# A minibinder on the Met-centred helical face of HscB

A methionine lies exposed in the middle of a helix of the co-chaperone HscB from Paraglaciecola, with hydrophobic neighbours on one side and charged ones on the other. A 65-residue minibinder is designed to cover this patch. The structures and binding effects described here all come from computation, and none has been tested at the bench.

Target sequence: MNYFELFKIPVSFDVDLSVLPQTYQQLQRLTHPDKFASGSEQQKLVALQKNAQVNEAYSVLKSPLSRAEYLLSLRGIDLQHEQQTIKDTAFLMQQMEWREELAEIDEQADPLSALSTLELEIQQSVKNDLARLREYLESEQLDANEKAADIIRQLKFLYKMLTEIELKEDSLSDF

Starting binder: MKTEEKKKILEEFKEYVEELYKKSGDDDEVEFIAYIFRSVKDSDDFSPEFLRRIARWFKRRLRRR

The two are predicted to dock like this:
């Protein structure tokens, strides 16, 4: 039983994030160890295992990146242990340039403004990549899954950079 | 000559990746640099100029740590 089936939703990149937490809460109530407090030790163990599965499934399904990675795993593509790389020179150069800009942020005339501009550029790249990712995950083209995997690898770097920017932004806000 | 130059650059990258991992552990820049290393190792599509730019960038990042 995959995580989509556990949540009784279609196997798809598109997930209704306004409904997903409600399903999670319902599954949590049904599998919570408190419901089995008077049960056998075996019943308590099964409940704990099911509750852990529900928590993992929610964690995977609620994030577009982990959701896409999970979808590819259901299709037989394991990105965690794959050493395959992308020959995307443009992405590598853009990443290097953005990382240099972030490293020099404190030297700018207005560091918070420069940081906001950088964040917007990266957010636009994420938005574009997510749109392409959806298109490839829904495509029946022969190489669509491999192209989706390439986008997932790029998105991982972009999201991590956004996290670093958020931390820097908090640091510079002096609160 | 180009193959020998690429080999020299790759050995330099390997040393920097190992040193950075030792200093920083598991962070996103280490992961990105490791990704660059694998991409360069497995492909002949990168020019010597691009490889030297990556090497200079990597040395610069390592010094900032």
């Amino acid at each position: 039983m995959n995580y989509f089936e556990l949540f009784k939703i279609p196997v798809s990149f598109d997930v209704d994030l306004s409904v997903l937490p409600q399903t999670y809460q319902q599954l949590q109530r049904l599998t919570h160890p408190d419901k089995f407090a008077s049960g056998s030790e075996q019943q308590k163990l099964v409940a704990l295992q099911k509750n852990a599965q529900v928590n993992e499934a929610y964690s995977v399904l609620k994030s577009p990146l982990s959701r896409a990675e999970y979808l590819l795993s259901l299709r037989g593509i394991d990105l965690q242990h794959e050493q395959q790389t992308i020959k995307d020179t443009a992405f590598l150069m853009q990443q290097m340039e953005w990382r240099e800009e972030l490293a020099e942020i404190d030297e700018q005339a207005d560091p918070l403004s420069a940081l906001s501009t950088l964040e917007l550029e990266i957010q636009q790249s994420v938005k574009n990549d997510l749109a392409r990712l959806r298109e490839y995950l829904e495509s029946e083209q022969l190489d669509a899954n491999e192209k989706a995997a390439d986008i997932i690898r790029q998105l991982k770097f972009l999201y991590k950079m956004l996290t670093e920017i958020e931390l820097k932004e908090d640091s510079l806000s002096d609160f | 000559m180009k193959t020998e130059e690429k080999k020299k650059i790759l050995e330099e990258f390997k040393e920097y990746v190992e040193e950075l991992y030792k200093k920083s552990g598991d962070d996103d820049e280490v992961e990105f640099i490791a990704y660059i290393f694998r991409s360069v190792k497995d492909s002949d599509d990168f020019s010597p100029e691009f490889l030297r730019r990556i090497a200079r960038w990597f040395k610069r990042r390592l010094r900032r740590r």

That methionine is the target's Met96. In the starting model, the binder meets it with Phe32 from helix 2 and with Ile54 and Trp57 from helix 3. Helix 2 also runs past the target's Gln84 to Lys87 loop, while arginines on helix 3 face the target's Glu97 and Glu100. Each mutant is made from the parent sequence, meaning the best binder so far, and is compared with it.

## The hydrophobic centre and its charged rim

The first mutant changes phenylalanine 32 to tyrosine, and predicted binding is weaker. The parent's ring rests among the target's Leu92, Gln95, Met96, Arg99 and Phe157, whereas the mutant cannot be placed reliably. A hydroxyl probably costs too much here, either in space or in the water it must shed.

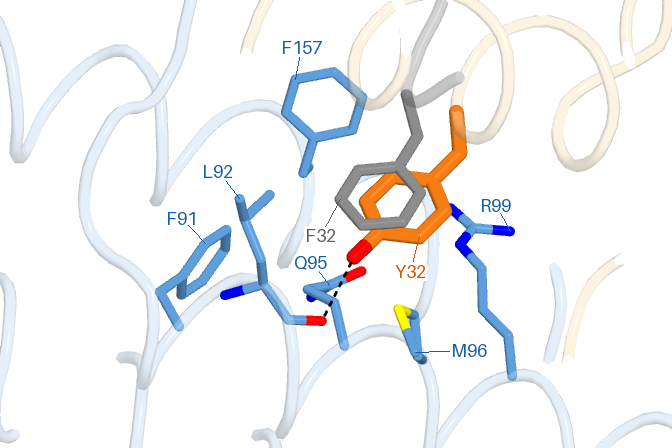
Phenylalanine 32 to tyrosine, with the old side chain gray, the new one orange, and target residues including Leu92, Met96 and Phe157 blue. Here and below, any dashes link polar atoms that lie close in one sampled model; the text follows the consensus of the predictions, so the two can differ.

Changing aspartate 28 to asparagine together with tryptophan 57 to glutamate is predicted to impair binding. Asp28 forms a salt bridge with the target's Arg99, and Trp57 covers Met96, Arg99 and Glu100. No dependable complex emerges. Trading a broad indole for an acid beside Glu100 looks costly, although the two substitutions cannot be separated.

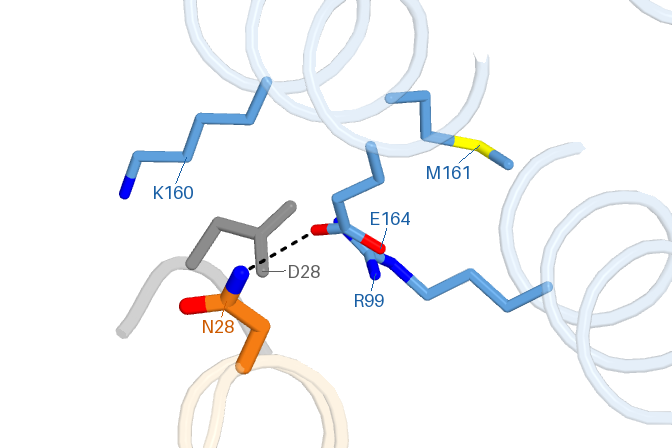
Aspartate 28 to asparagine, near the target's Arg99, Lys160 and Glu164.

With phenylalanine 32 to leucine, the modelled interaction gets weaker. Leucine is still hydrophobic, yet the binder's position becomes uncertain. This suggests that spanning the target's Leu92, Met96 and Phe157 takes the reach and flat face of a phenyl ring.

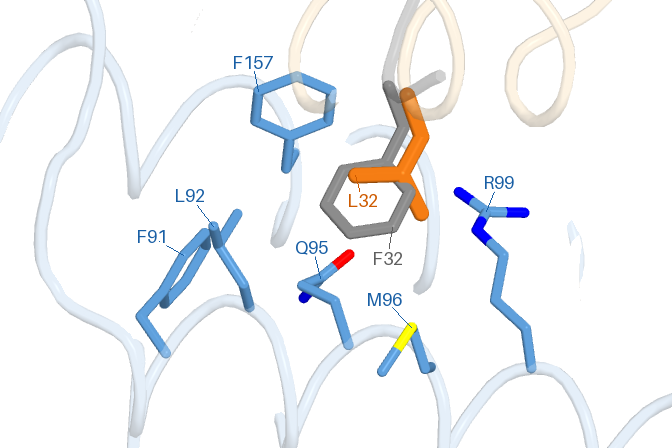
Phenylalanine 32 to leucine, among the target's Leu92, Met96 and Phe157.

## Helix 2 between the target's Lys160 and its loop

Glutamate 31 to glutamine, paired with serine 39 to lysine, weakens predicted binding. Glu31 makes a salt bridge with the target's Lys160, and Ser39 just grazes Thr85 and Ile86. The mutant has no clear binding mode. The lost charge could be responsible, as could a long lysine crowding the loop.

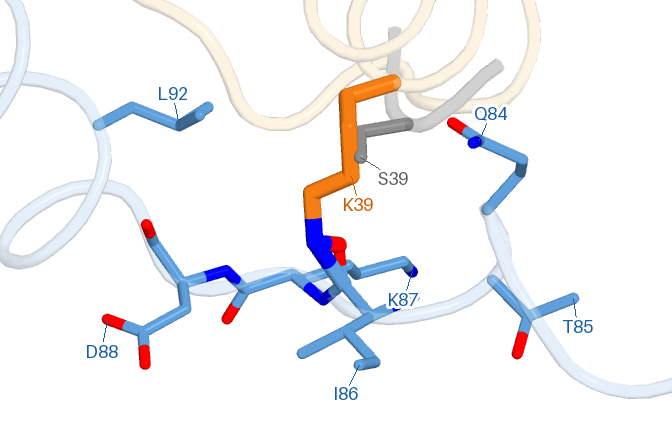
Serine 39 to lysine, beside the target's Thr85, Ile86 and Lys87.

Shortening glutamate 31 to aspartate leaves predicted binding about the same. The shorter acid still pairs with the target's Lys160, presumably because the flexible lysine makes up the distance. The parent sequence keeps its glutamate.

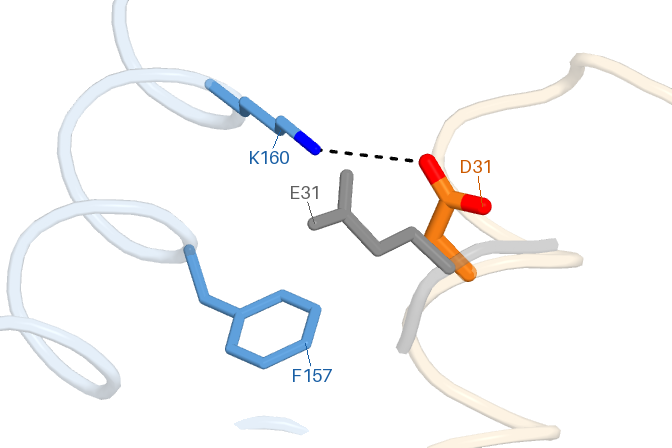
Glutamate 31 to aspartate, with the target's Phe157 and Lys160.

For arginine 38 to phenylalanine, predicted binding is weaker. Arg38 only brushes the target's Gln83 and Thr85, and the mutant yields no trustworthy arrangement, so the contacts explain little. An aromatic ring may simply be a poor match for this polar edge.

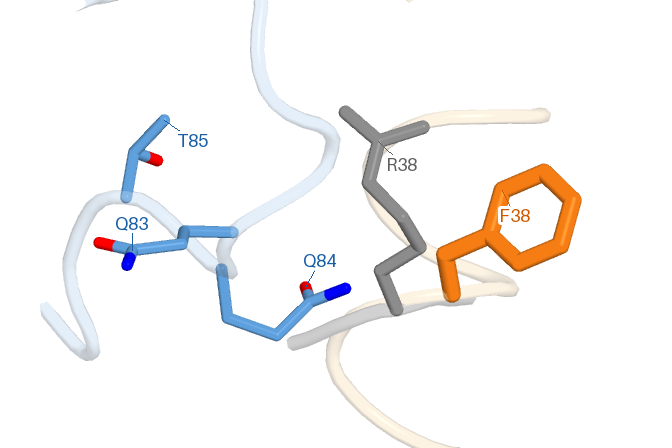
Arginine 38 to phenylalanine, near the target's Gln83, Gln84 and Thr85.

Combining aspartate 28 to threonine with tyrosine 35 to tryptophan makes little difference to the modelled interaction. Thr28 stays against the target's Lys160, giving up the Arg99 salt bridge but also the like-charge approach to Glu164. Trp35 keeps the target's Ile86 and Phe157 and reaches Phe91, while losing Thr85, Leu92 and the hydrogen bond to the Ile86 backbone. The binder's Trp57 also comes off Arg99. Gains and losses may cancel, and neither substitution is kept.

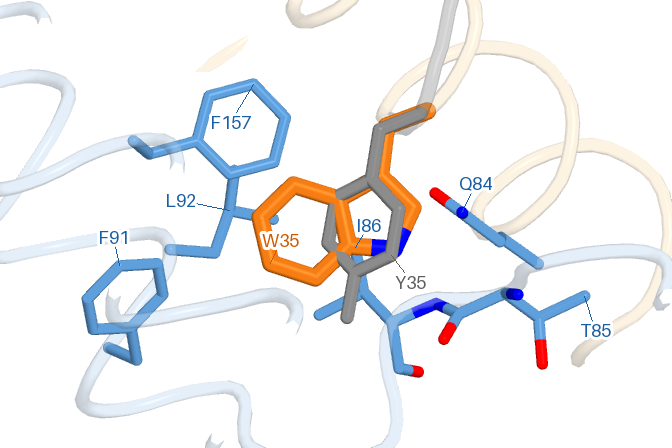
Tyrosine 35 to tryptophan, with the target's Ile86, Phe91 and Phe157.

Phenylalanine 32 to leucine, now with arginine 61 to lysine, is predicted to impair binding. In the parent, Arg61 donates a hydrogen bond to the backbone of the target's Arg99, but the mutant is too poorly defined to show whether lysine does. Leucine alone is already unfavourable, so the lysine's share is unknown.

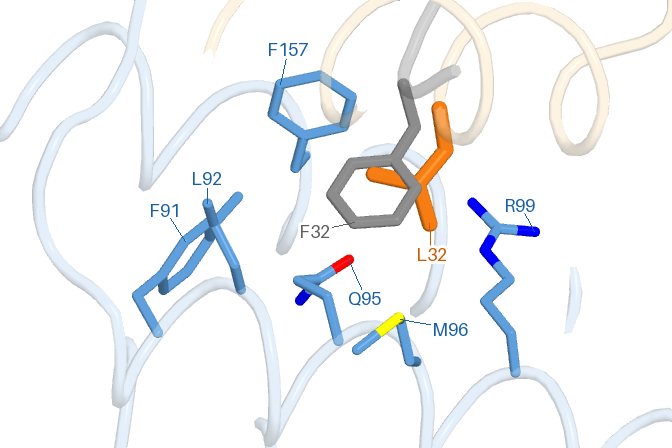
Phenylalanine 32 to leucine, facing the target's Gln95, Met96 and Arg99.

The modelled interaction also gets weaker with glutamate 31 to aspartate plus serine 39 to phenylalanine. The binder no longer settles convincingly on the target. Since Asp31 is tolerated alone, suspicion falls on Phe39, which probably lacks room where serine sits close to the target's Thr85 and Ile86.

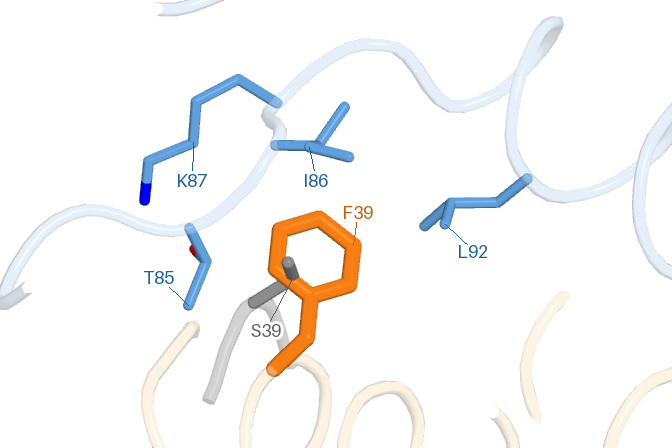
Serine 39 to phenylalanine, beside the target's Thr85, Ile86 and Leu92.

With tyrosine 35 to glutamate, predicted binding is stronger. Glu35 retains a hydrogen bond to the backbone of the target's Ile86 and still lies against Ile86 and Phe157. It gives up Thr85 and Leu92, and the binder's Phe46 leaves Leu92 too. The ring is apparently dispensable, and a carboxylate is a good partner for a backbone NH, though the contacts alone do not explain the gain. This mutant becomes the parent sequence.

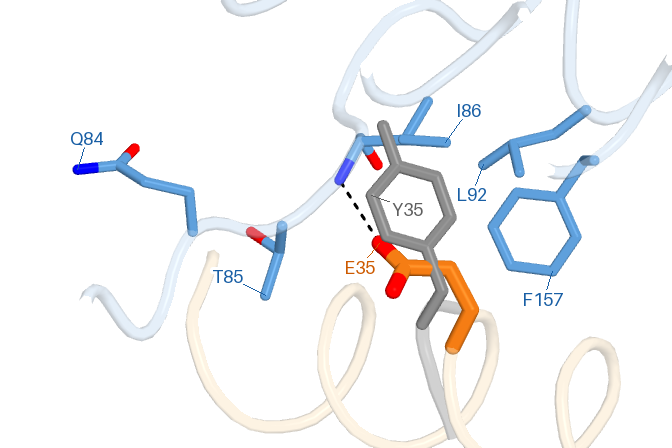
Tyrosine 35 to glutamate, with the target's Thr85, Ile86 and Phe157.

## Helices 2 and 3 around the target's Arg99

Phenylalanine 32 to glutamate, together with arginine 61 to glutamine, makes predicted binding far weaker. In this parent, Arg61 engages both the target's Arg99 backbone and Glu100, while the mutant finds no reliable placement. Burying a charge against the target's Leu92, Met96 and Phe157 is the likelier problem, but the glutamine may contribute.

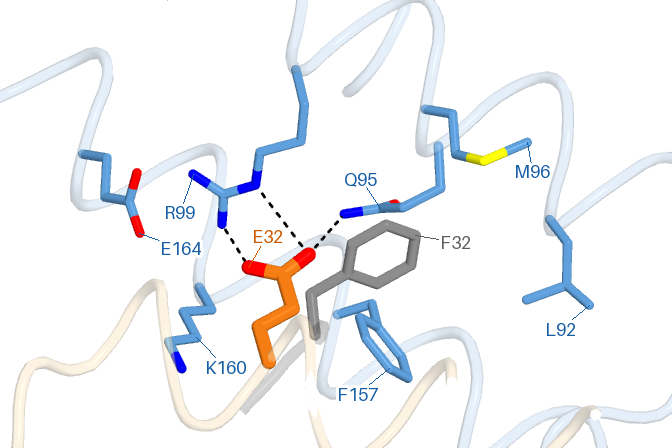
Phenylalanine 32 to glutamate, among the target's Leu92, Met96, Arg99 and Phe157.

Switching lysine 59 to glutamate is predicted to impair binding. Lys59, on helix 3, has no lasting contact with the target, and the mutant's docking is uncertain, so no specific interaction accounts for this. The charge reversal might make the helix less attractive to the acidic surface opposite.

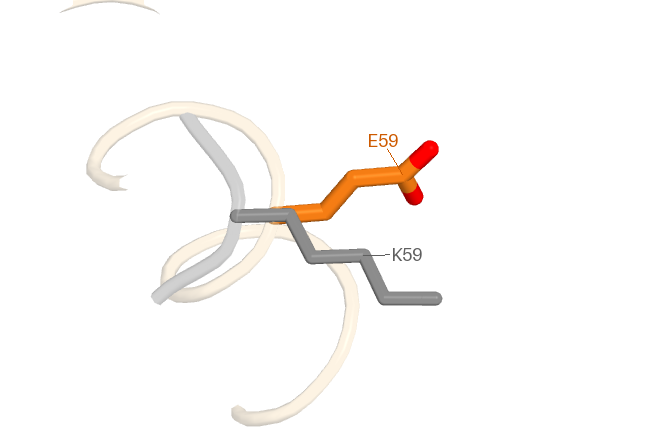
Lysine 59 to glutamate, with no target residue near enough to draw.

When aspartate 42 to glutamate is combined with arginine 61 to methionine, the modelled interaction gets much stronger. Glu42 now rests on the target's Thr85, which aspartate scarcely reaches. Met61 exchanges arginine's polar bonds for packing along the target's Arg99 and Glu100, whose aliphatic stems plausibly suit a flexible, nonpolar side chain.

Elsewhere, the binder's Phe46 returns to the target's Leu92. The target's Glu100 loses its hydrogen bond from Trp57, but gains a salt bridge from the binder's Arg53 and packing from Arg60. Neither substitution is tested alone, so the credit belongs to the pair, and both join Glu35 in the parent sequence.

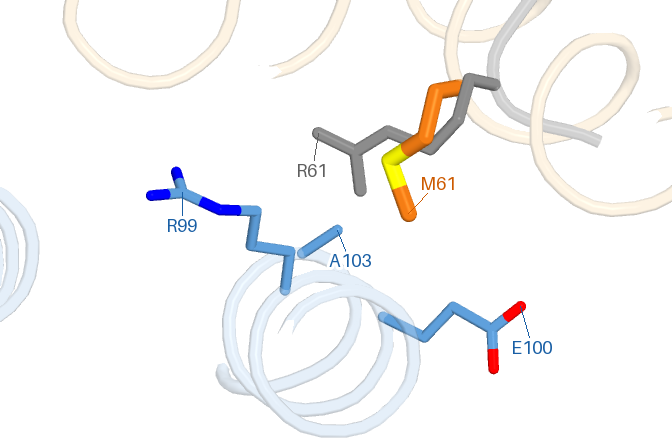
Arginine 61 to methionine, beside the target's Arg99, Glu100 and Ala103.

## Behind the binding face

Changing isoleucine 33 to phenylalanine greatly weakens predicted binding. Neither side chain holds a contact with the target, yet the binder's Phe46, Arg60 and Arg64 lose their packing on the target's Thr89, Glu100 and Ala103, respectively. New contacts from Arg53 to Met96 and from Arg64 to Glu104 do not compensate. The larger ring may alter how the binder's helices sit together.

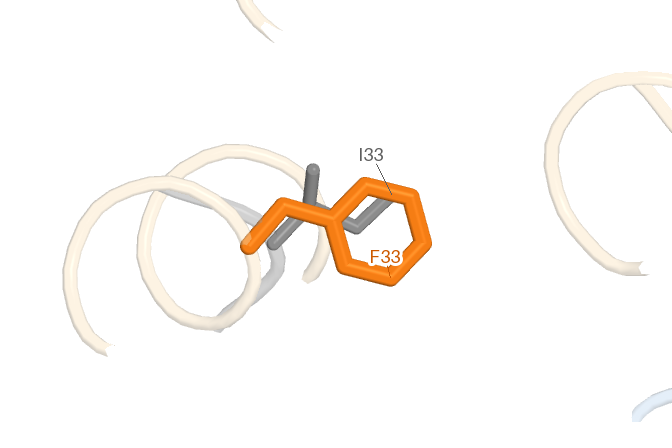
Isoleucine 33 to phenylalanine, with no target residue close enough to show.

Lysine 6 to glutamate with phenylalanine 58 to methionine is predicted to impair binding severely. These positions, on helices 1 and 3, stay clear of the target before and after. Even so, the binder loses the Glu31 bridge to the target's Lys160, along with Phe32's packing on Met96 and Arg38's on Thr85, while Arg64 picks up Glu104. An indirect effect through the fold is plausible, from either substitution.

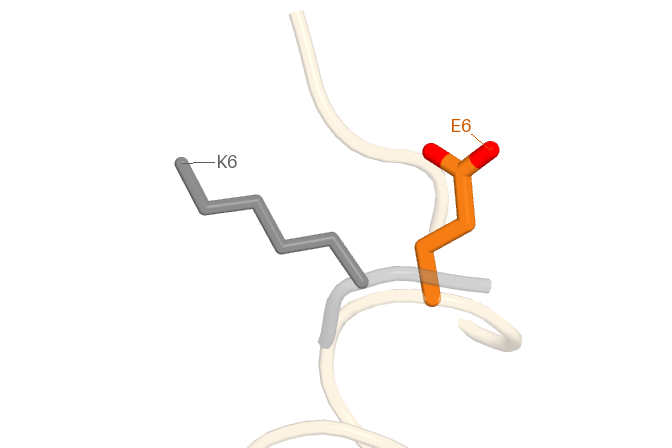
Lysine 6 to glutamate, with the old binder superposed on the new pose and no target residue in range.

## Helix 3 over the target's Met93 and Glu100

For arginine 53 to tryptophan, predicted binding is far weaker. Arginine lies on the target's Met93 and pairs with Glu100. The indole covers Met93, Met96 and Glu97 but cannot form that bridge. Although the binder's Arg64 takes up Glu100 and touches Glu104, its Phe50 comes off Met96, Trp57 off Arg99 and Arg38 off Thr85. The added bulk seems to gain contact at the expense of existing packing.

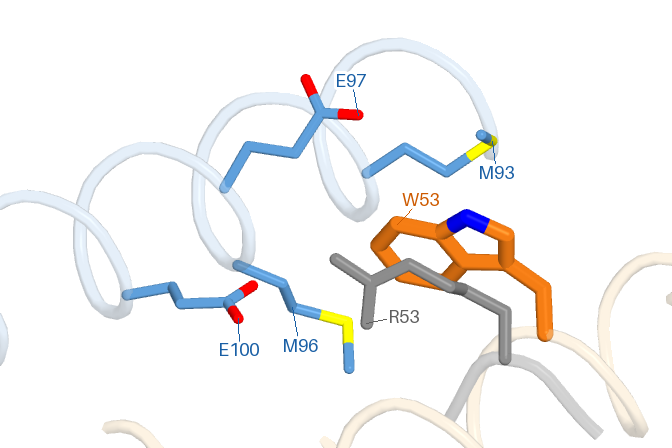
Arginine 53 to tryptophan, with the target's Met93, Met96, Glu97 and Glu100.

## The target's loop and the adjoining hydrophobic patch

Serine 43 to threonine leaves the modelled interaction essentially unchanged. In the current parent this loop serine has no stable partner on the target, and threonine only skims the target's Thr85 and Lys87. The extra methyl appears to have little to do, and it is not carried forward.

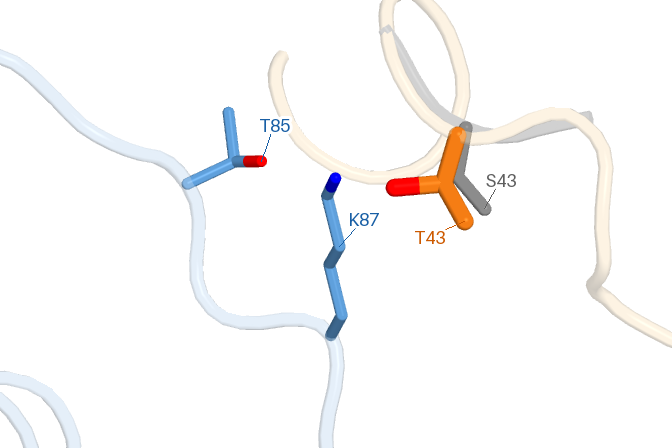
Serine 43 to threonine, near the target's Thr85 and Lys87.

Serine 39 to glutamate, alongside glutamate 42 to lysine, makes the modelled interaction much weaker. In this parent, Ser39 hydrogen-bonds to the backbone of the target's Ile86 and Glu42 leans on Thr85, whereas the mutant's geometry is unresolved. Every larger residue tried at 39 accompanies a predicted loss, which suggests a tight space, though each comes with another substitution.

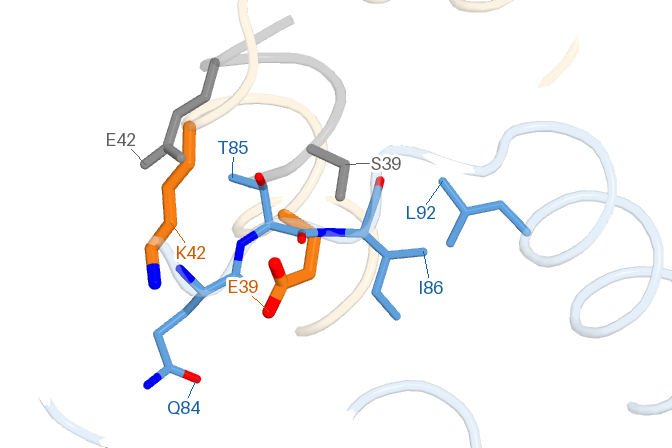
Serine 39 to glutamate and glutamate 42 to lysine, by the target's Gln84, Thr85 and Ile86.

Predicted binding falls sharply with phenylalanine 32 to valine and phenylalanine 50 to tyrosine. Both parent rings cover the target's Leu92 and Met96, with Phe50 extending to Thr89 and Met93. No credible complex remains. Valine probably underfills the centre, and a hydroxyl at 50 may add a penalty that cannot be judged separately.

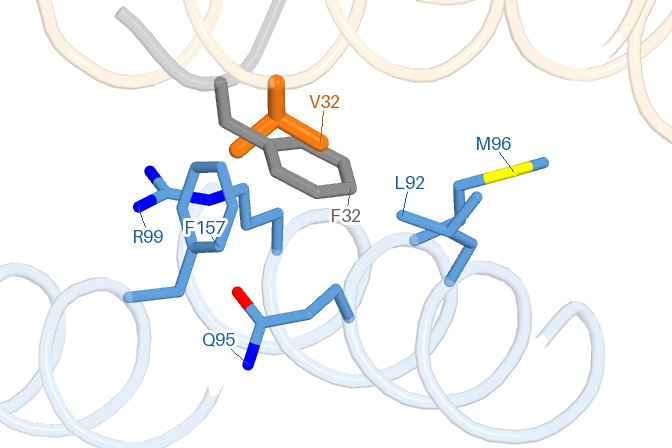
Phenylalanine 32 to valine, among the target's Leu92, Met96 and Phe157.

## The interface as a whole

The best design carries tyrosine 35 to glutamate, aspartate 42 to glutamate and arginine 61 to methionine. Its predicted binding is far stronger than that of the starting binder, and its interface is modelled with confidence.

Final binder: MKTEEKKKILEEFKEYVEELYKKSGDDDEVEFIAEIFRSVKESDDFSPEFLRRIARWFKRMLRRR

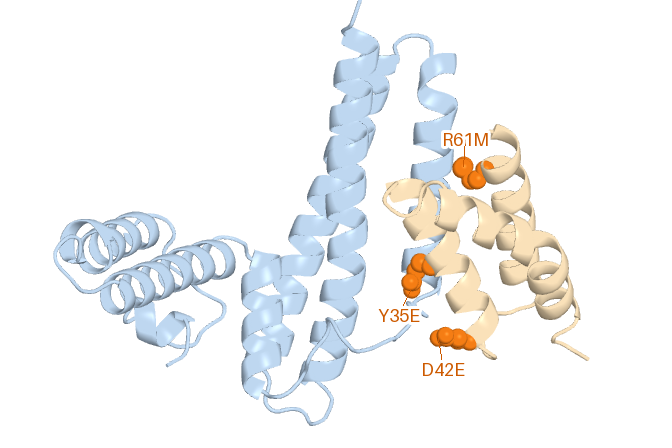
The final complex, with the target pale blue, the binder pale orange, and side chains that differ from the start as orange spheres.

The predictions favour a binder that covers the target's Leu92, Met93 and Met96 with hydrophobic side chains, here Phe32, Phe46, Phe50 and Trp57, supported by Ile36 and Ile54. The evidence is clearest at binder position 32, where phenylalanine is preferred to both tyrosine and leucine.

Along the target's loop they favour polar binder residues: glutamate at 35 and a small serine at 39 to bond with the Ile86 backbone, and arginine at 38 beside Thr85. Glutamate at 42 is favoured as a pair with methionine at 61, which lies along the target's Arg99 and Glu100. At the rim, either acid at binder position 31 serves the target's Lys160, and arginine at 53 suits its Glu100.

The models argue against a smaller or more polar residue at 32, an aromatic ring at 38 or 53, and probably any bulk at 39. They also counsel care away from the contact surface, since a larger side chain at 33 or a reversed charge at 59 weakens predicted binding from positions that make no steady contact with HscB.